# Fitting a nanobody to a NifB/NifX family protein

A surface that mixes small hydrophobic side chains, exposed backbone and charged groups poses a chemical problem: a binder must fit closely enough to displace water while supplying partners for the polar atoms it buries. The target here, a NifB/NifX family molybdenum-iron cluster-binding protein from Pseudomonadota, presented such a surface. All structures and binding effects described below were computed rather than measured.

Target sequence: MMSSPDAQQIHSLQLATGERLVAVATKGNVQIDQHFGHADDFKIYAVGSNGVRYIETRVVEHYCQGGYGDEDTWAIILRALADCSALFVARIGDGPRAKLTAAGIRPIDDYPFEAIEEAIAAWHQQVATA

Starting nanobody (VHH) sequence: QVQLQESGGGLVQAGGSLRLSCTTSGFTSDDYAVSWFRQAPGEEREFVGAINVETGTTDYADSVEGRFTISRDNAKNTFYLQMNSLKTEDTAVYYCARKDIGYDEEDDNYGKLVWGQGTQVTVSS

Structure prediction before any mutation:
Amino acid sequence: MMSSPDAQQIHSLQLATGERLVAVATKGNVQIDQHFGHADDFKIYAVGSNGVRYIETRVVEHYCQGGYGDEDTWAIILRALADCSALFVARIGDGPRAKLTAAGIRPIDDYPFEAIEEAIAAWHQQVATA
Amino acid sequence: QVQLQESGGGLVQAGGSLRLSCTTSGFTSDDYAVSWFRQAPGEEREFVGAINVETGTTDYADSVEGRFTISRDNAKNTFYLQMNSLKTEDTAVYYCARKDIGYDEEDDNYGKLVWGQGTQVTVSS
């Protein structure tokens, strides 16, 4: 009787007070190694005073298609990042930087090819002490 | 306790204009972004435009650029979407959303996208 899909539901986003979500453009869960325009997905992390933890991966499509940013792809990316405070990328152009900024998502390209959890922790510490 | 409330939707003929309002209450940050989205029946929610209040940075979907403008009330609690040269394909439920983006550990809404309930816009030919 108890084999319903609801019994397998995971409480996936239990954020502690002061935690926020950030997104990372990465092919693996190791380094911030993707350009914004070429990311196939974003890895979502929670960060707070108690550390950094991986949450989930959100699939998108490449923003840069045929040399231009694609409007349908921007809509997909925005939905994927809507609850994120920041996006860590290896590199990002001025157009998508402005789009993210307008939508309230900070583009962070200060940590290219650095270890993901260390970069997020370093960024969080700077923001918390500023 | 935070709240967004859209108003100003209605029926308008193609080529006409309409102004939507988004009134916010209960928020504590003065560093935030406001976005407008729309959704037609059976479709996914589509970005329309956004403004970052701190930086003044704006962005609009290509389909509305030059026709729609986001502006802010001097009282700072209301945002507008001015929609000009309306087309039948602009028919949708329009939503405003707000994200507080200034770091504040005690802001329960920091980093969260908070939605209004939506207002219907119908553009007839």
């Amino acid at each position: 009787m108890m084999s319903s899909p609801d019994a397998q539901q995971i409480h996936s986003l239990q954020l502690a007070t002061g935690e926020r979500l950030v997104a990372v453009a990465t092919k693996g869960n190791v380094q911030i190694d993707q350009h914004f325009g070429h990311a196939d997905d974003f890895k979502i992390y929670a960060v707070g005073s108690n550390g950094v933890r991986y949450i989930e991966t959100r699939v998108v499509e490449h923003y840069c298609q045929g040399g231009y940013g694609d409007e349908d792809t921007w809509a997909i990316i925005l939905r994927a990042l809507a609850d994120c405070s920041a996006l860590f990328v290896a590199r990002i152009g001025d157009g998508p930087r402005a789009k993210l900024t307008a939508a309230g998502i900070r583009p962070i390209d200060d940590y290219p090819f650095e270890a993901i959890e260390e970069a997020i922790a370093a960024w969080h510490q700077q923001v918390a002490t500023a | 306790q935070v709240q967004l409330q859209e108003s100003g939707g209605g029926l308008v003929q193609a080529g006409g204009s309409l102004r939507l309002s988004c009134t916010t209450s209960g928020f504590t940050s003065d560093d935030y972004a406001v976005s407008w989205f729309r959704q037609a029946p059976g479709e996914e929610r589509e970005f329309v435009g956004a403004i970052n209040v701190e930086t003044g940075t704006t962005d609009y979907a290509d389909s509305v650029e030059g026709r729609f403008t986001i502006s802010r009330d001097n009282a700072k609690n209301t945002f507008y979407l001015q929609m000009n040269s309306l087309k039948t394909e602009d028919t949708a439920v329009y939503y405003c959303a707000r994200k507080d983006i200034g770091y504040d550990e005690e802001d329960d809404n920091y980093g969260k996208l908070v939605w209004g309930q939506g207002t219907q816009v119908t553009v007839s030919s």

Numbering is sequential along each chain and follows no antibody scheme. Each round mutated the incumbent, meaning the best design so far.

## Round 1: G102W

Binder G102, in CDR3, only grazed target R106. With tryptophan there, predicted affinity decreased, and the starting design remained the incumbent. No reliable pose emerged, but the loop may have lacked room for an indole or needed glycine's backbone freedom.

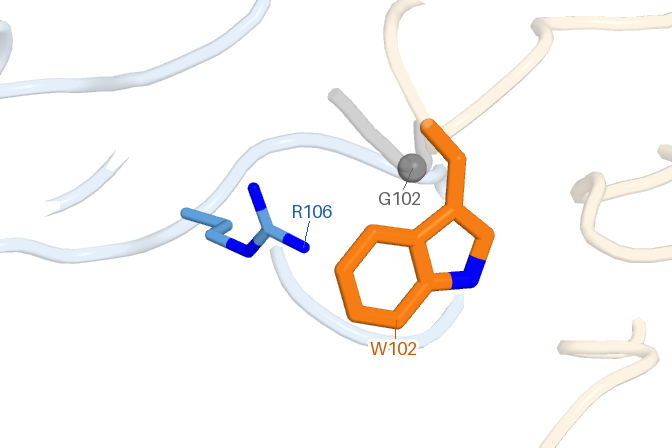
G102W is overlaid on the incumbent's pose near target R106, with the old side chain gray, the new one orange and target residues blue. Throughout, dashed lines are the polar contacts of just the one model drawn; the text goes by what most predictions agree on, which may be fewer bonds.

## Round 2: G111I

Another CDR3 glycine, G111, lightly brushed target D83 and S85. The isoleucine variant was predicted to bind far worse and was discarded. Its placement was uncertain; a β-branched residue may have restricted a turn that glycine made easily.

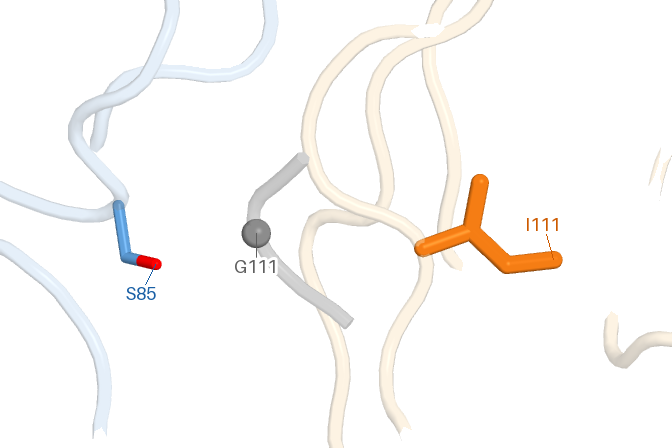
G111I is overlaid on the incumbent's pose beside target S85.

## Round 3: T55G/I101L

In CDR2, T55 made marginal contact with target T101. In CDR3, I101 rested against target G104 and hydrogen-bonded through its backbone to target R106. Predicted binding was greatly reduced, and the pair was dropped. Without a dependable pose, a loosened CDR2 and a poorly fitting leucine were both plausible causes.

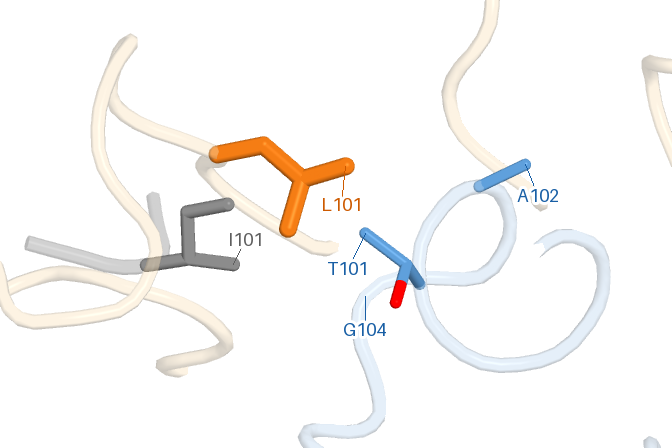
I101L is shown with target T101, A102 and G104.

## Round 4: T57L/G102W

Binder T57, in CDR2, lay against the target helix bearing A98, T101 and A102, while binder G102 skimmed target R106. The double mutant was expected to be a weaker binder and was not kept. It could not be placed reliably. Because G102W alone had been similarly unfavorable, the result said little about leucine.

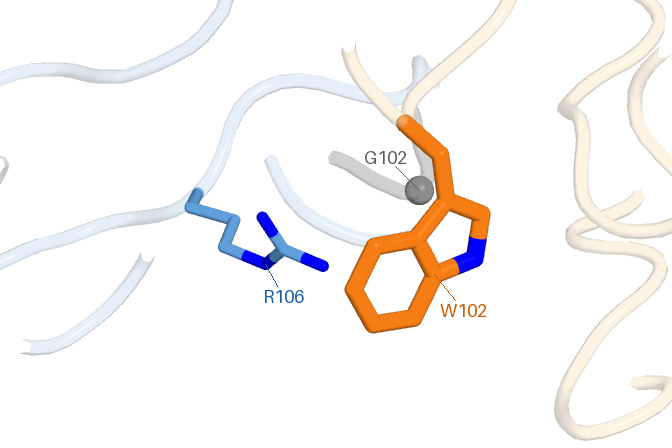
G102W is overlaid on the incumbent's pose next to target R106.

## Round 5: S35R

Binder S35, in CDR1, had no persistent contact with the target. Arginine decreased predicted affinity sharply, so serine stayed. No convincing complex was obtained. This position usually lies close to the nanobody's core, where a long, charged side chain could have crowded the neighboring loops or the approaching target.

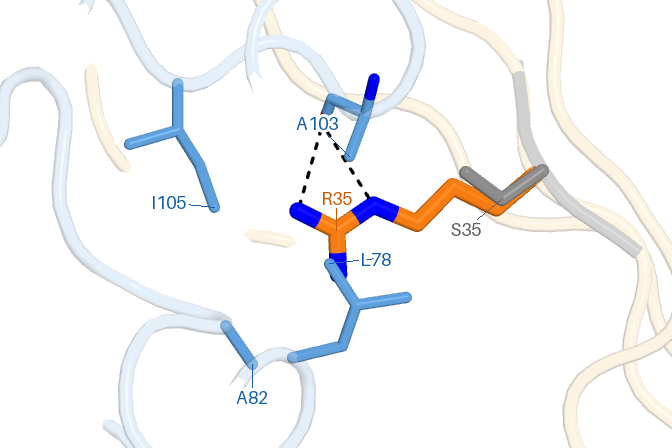
S35R is shown with target L78, A82, A103 and I105.

## Round 6: D59N/Y110R

In CDR2, D59 formed a salt bridge with target K99; in CDR3, Y110 lay against target R20 and hydrogen-bonded to it. The variant was predicted to bind much worse and was rejected. Its pose was unresolved. Neutralizing the aspartate presumably cost the salt bridge, and arginine may have repelled target R20, but the effects were not separated.

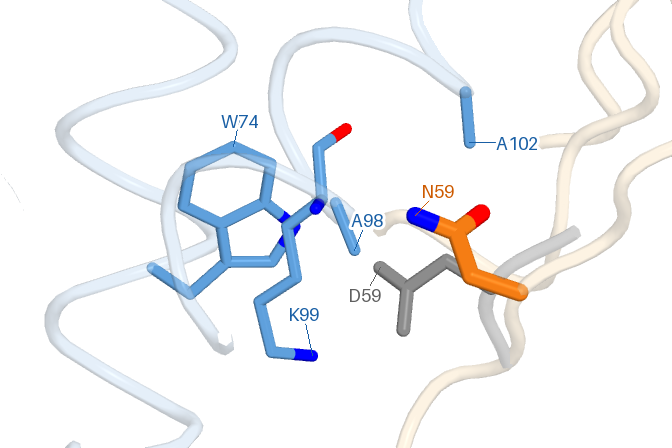
D59N is overlaid on the incumbent's pose with target W74, A98, K99 and A102.

## Round 7: A50K

Binder A50, in CDR2, nestled against target A102. Lysine brought a large decrease in predicted affinity, and alanine was retained. Although no trustworthy pose resulted, a close contact between alanines probably left neither space nor solvation for a long, charged side chain.

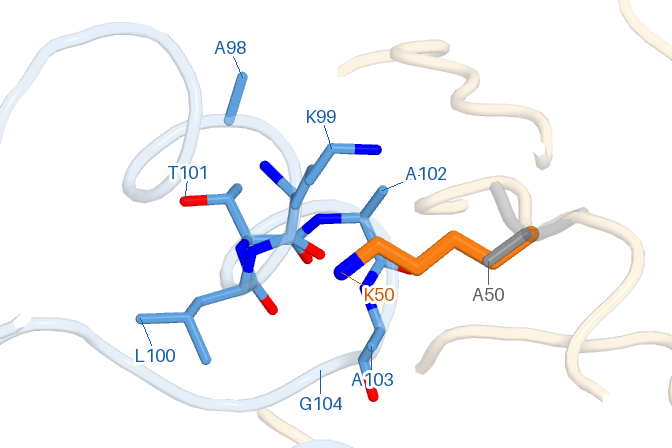
A50K is overlaid on the incumbent's pose along target A98 through G104.

## Round 8: I101Y/G111L

Within CDR3, I101 contacted target G104 and R106, while G111 just reached target D83 and S85. This combination was expected to be a far weaker binder and was set aside. Its contacts could not be established. The result echoed round 2 in suggesting that binder position 111 tolerated little bulk, although tyrosine may also have contributed.

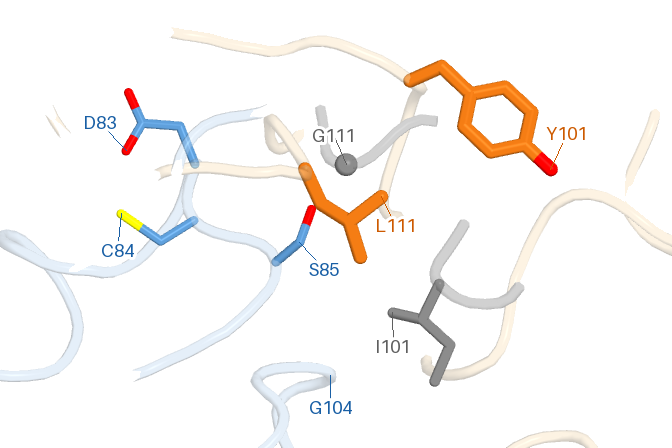
I101Y/G111L is overlaid on the incumbent's pose with target D83, C84, S85 and G104.

## Round 9: A33Q/T57L

Binder A33, in CDR1, sat against target A103, and binder T57 against target A98, T101 and A102. Predicted binding was reduced, leaving the starting design in place. The variant had no well-defined pose. Glutamine may have overfilled another tight contact between alanines, but leucine could not be excluded as the cause.

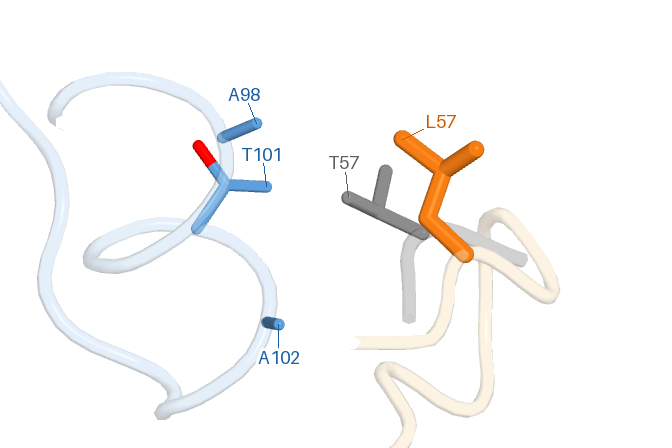
T57L is overlaid on the incumbent's pose with target A98, T101 and A102.

## Round 10: Y110F

This mutation removed the hydroxyl from binder Y110, which both leaned on target R20 and hydrogen-bonded to it. Predicted binding was essentially unchanged, so the incumbent stood. Phenylalanine kept the packing and lost the hydrogen bond, suggesting that the bond offered little advantage over hydration by water.

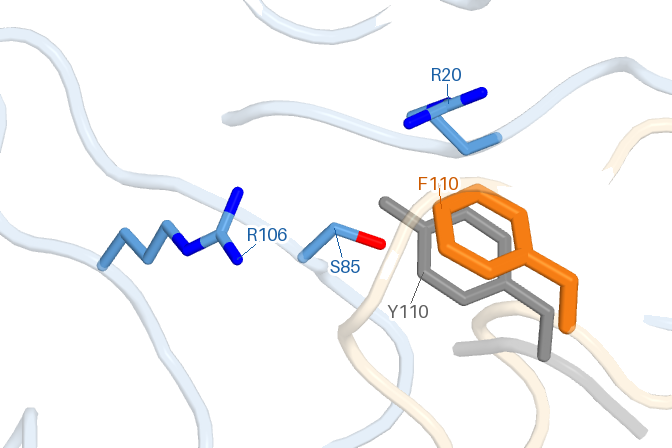
Y110F is shown with target R20, S85 and R106.

## Round 11: Y103W

Binder Y103, in CDR3, covered a patch formed by target R20, H124, V127 and A128. Predicted affinity increased with tryptophan, and this variant became the incumbent.

The indole retained target R20, H124 and V127 and reached W123 in place of A128. Elsewhere, binder K99 gained a hydrogen bond to the backbone of target L81. The broader ring probably covered the patch more fully, burying nonpolar surface while still offering an aromatic face to the arginine.

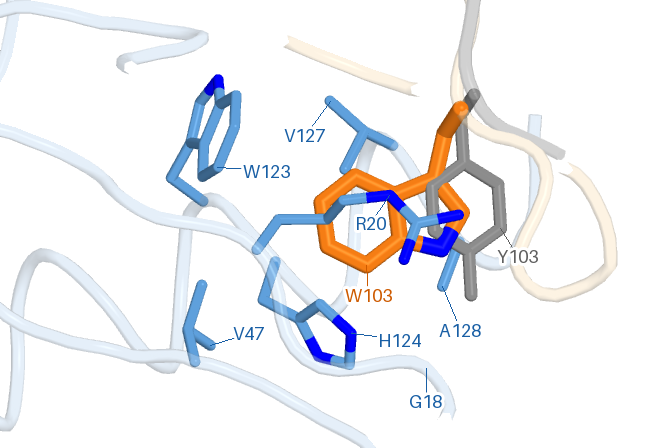
Y103W is shown with target G18, R20, V47, W123, H124, V127 and A128.

## Round 12: L113I

In the Y103W incumbent, CDR3 residue L113 had only a glancing contact with target A82. Its isoleucine variant was predicted to bind worse and was not carried forward. The pose shifted, with I113 meeting target D83 and binder R45 meeting target P5. Branching nearer the backbone may have nudged the nanobody into a poorer overall fit despite these new contacts.

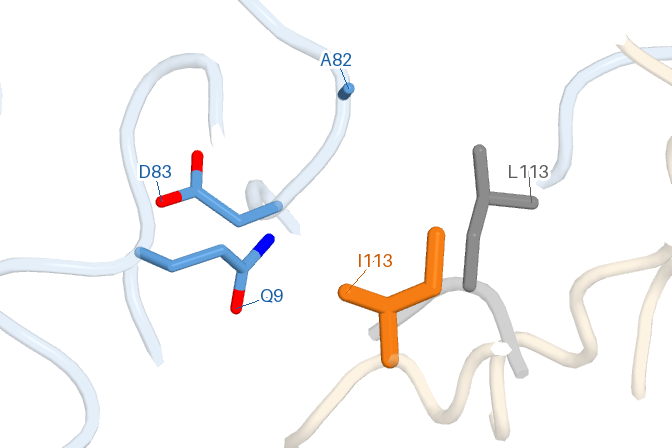
L113I is shown with target Q9, A82 and D83.

## Round 13: T58W/K99H

Binder T58, in CDR2, scarcely reached target A102. Binder K99, in CDR3, hydrogen-bonded to the backbone of target L81, A82 and C84 and lay against target G104. Predicted affinity decreased steeply, and neither mutation was kept. No credible pose was found. Histidine probably lacked lysine's reach and steady charge, though the bulky tryptophan could also have interfered.

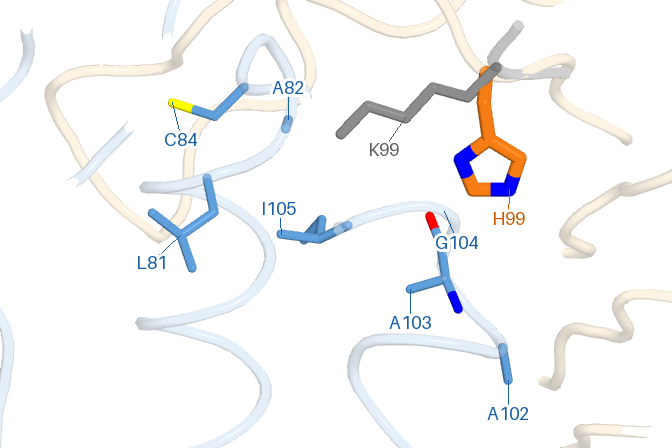
K99H is overlaid on the incumbent's pose with target L81, A82, C84 and A102 through I105.

## Round 14: K99N

Binder K99, with its hydrogen bonds to the target backbone, was next mutated alone. The asparagine variant was expected to be a much weaker binder, so lysine stayed. The new contacts were indeterminate, but this round isolated the position. Backbone carbonyls at the end of a helix favor a positive hydrogen-bond donor, a role that the shorter asparagine and histidine probably could not fill.

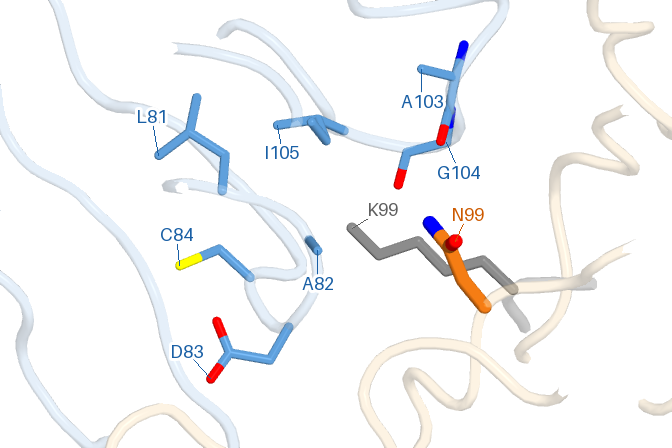
K99N is overlaid on the incumbent's pose with target L81 through C84 and A103 through I105.

## Round 15: T57I/Y110D

Binder T57 contacted target A98, T101 and A102, while binder Y110 rested on target R20. Predicted binding was improved, and both mutations joined Y103W in the incumbent.

I57 packed against target A98 and T101, whereas D110 only brushed target L15, E19 and R20. Binder K99 lost its hydrogen bond to target L81. These contacts did not readily explain the gain. Isoleucine, unlike leucine, preserved threonine's β-branching and may have suited the helix surface, while aspartate may have attracted target R20 at a distance. Neither mutation was tested alone.

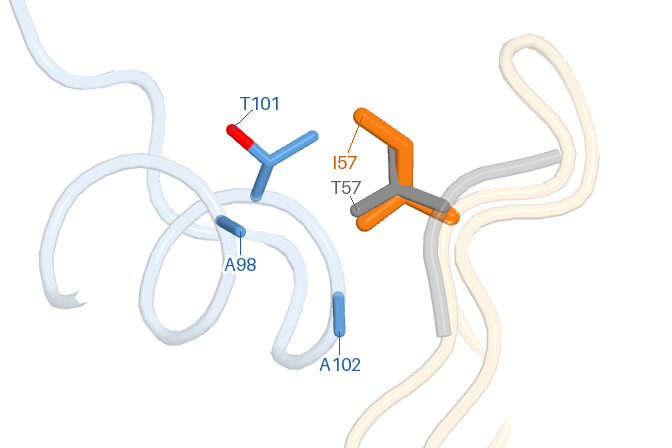
T57I is shown with target A98, T101 and A102.

## The resulting design

The best design overall was T57I/Y103W/Y110D. It was predicted to bind far better than the starting nanobody, with moderate confidence in the modelled interface.

Final sequence: QVQLQESGGGLVQAGGSLRLSCTTSGFTSDDYAVSWFRQAPGEEREFVGAINVETGITDYADSVEGRFTISRDNAKNTFYLQMNSLKTEDTAVYYCARKDIGWDEEDDNDGKLVWGQGTQVTVSS

In this complex, binder W103 also reached target V47, the backbone of binder G102 hydrogen-bonded to target R20, and binder K112 lay against target D83.

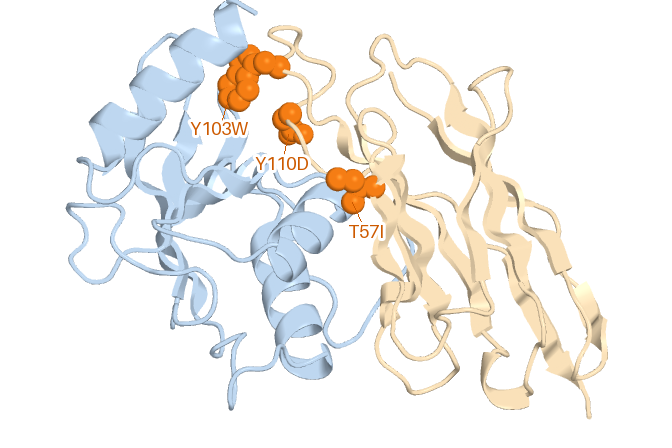
The final complex is shown with the target pale blue, the binder pale orange and the T57I/Y103W/Y110D side chains as orange spheres.

## What this target wants from a binder

The predictions most clearly favored lysine at binder position 99, reaching the target backbone around A82 and C84, and a broad aromatic side chain at 103, covering the patch around target R20, W123 and V127. They also favored isoleucine at 57 together with aspartate at 110, where the tyrosine hydroxyl appeared dispensable.

The modelled interface retained salt bridges from binder D31, E44 and D59 to target R106, R79 and K99, respectively, and packing of binder F47 and I101 against target L78 and G104. These contacts suggested keeping the acidic and hydrophobic side chains, although none was tested individually.

The predictions disfavored bulky replacements for binder G102 and G111, long positive side chains at 35 and 50, and isoleucine in place of L113. Added size was rewarded at the existing aromatic contact, whereas these glycine, serine and alanine positions were best left small.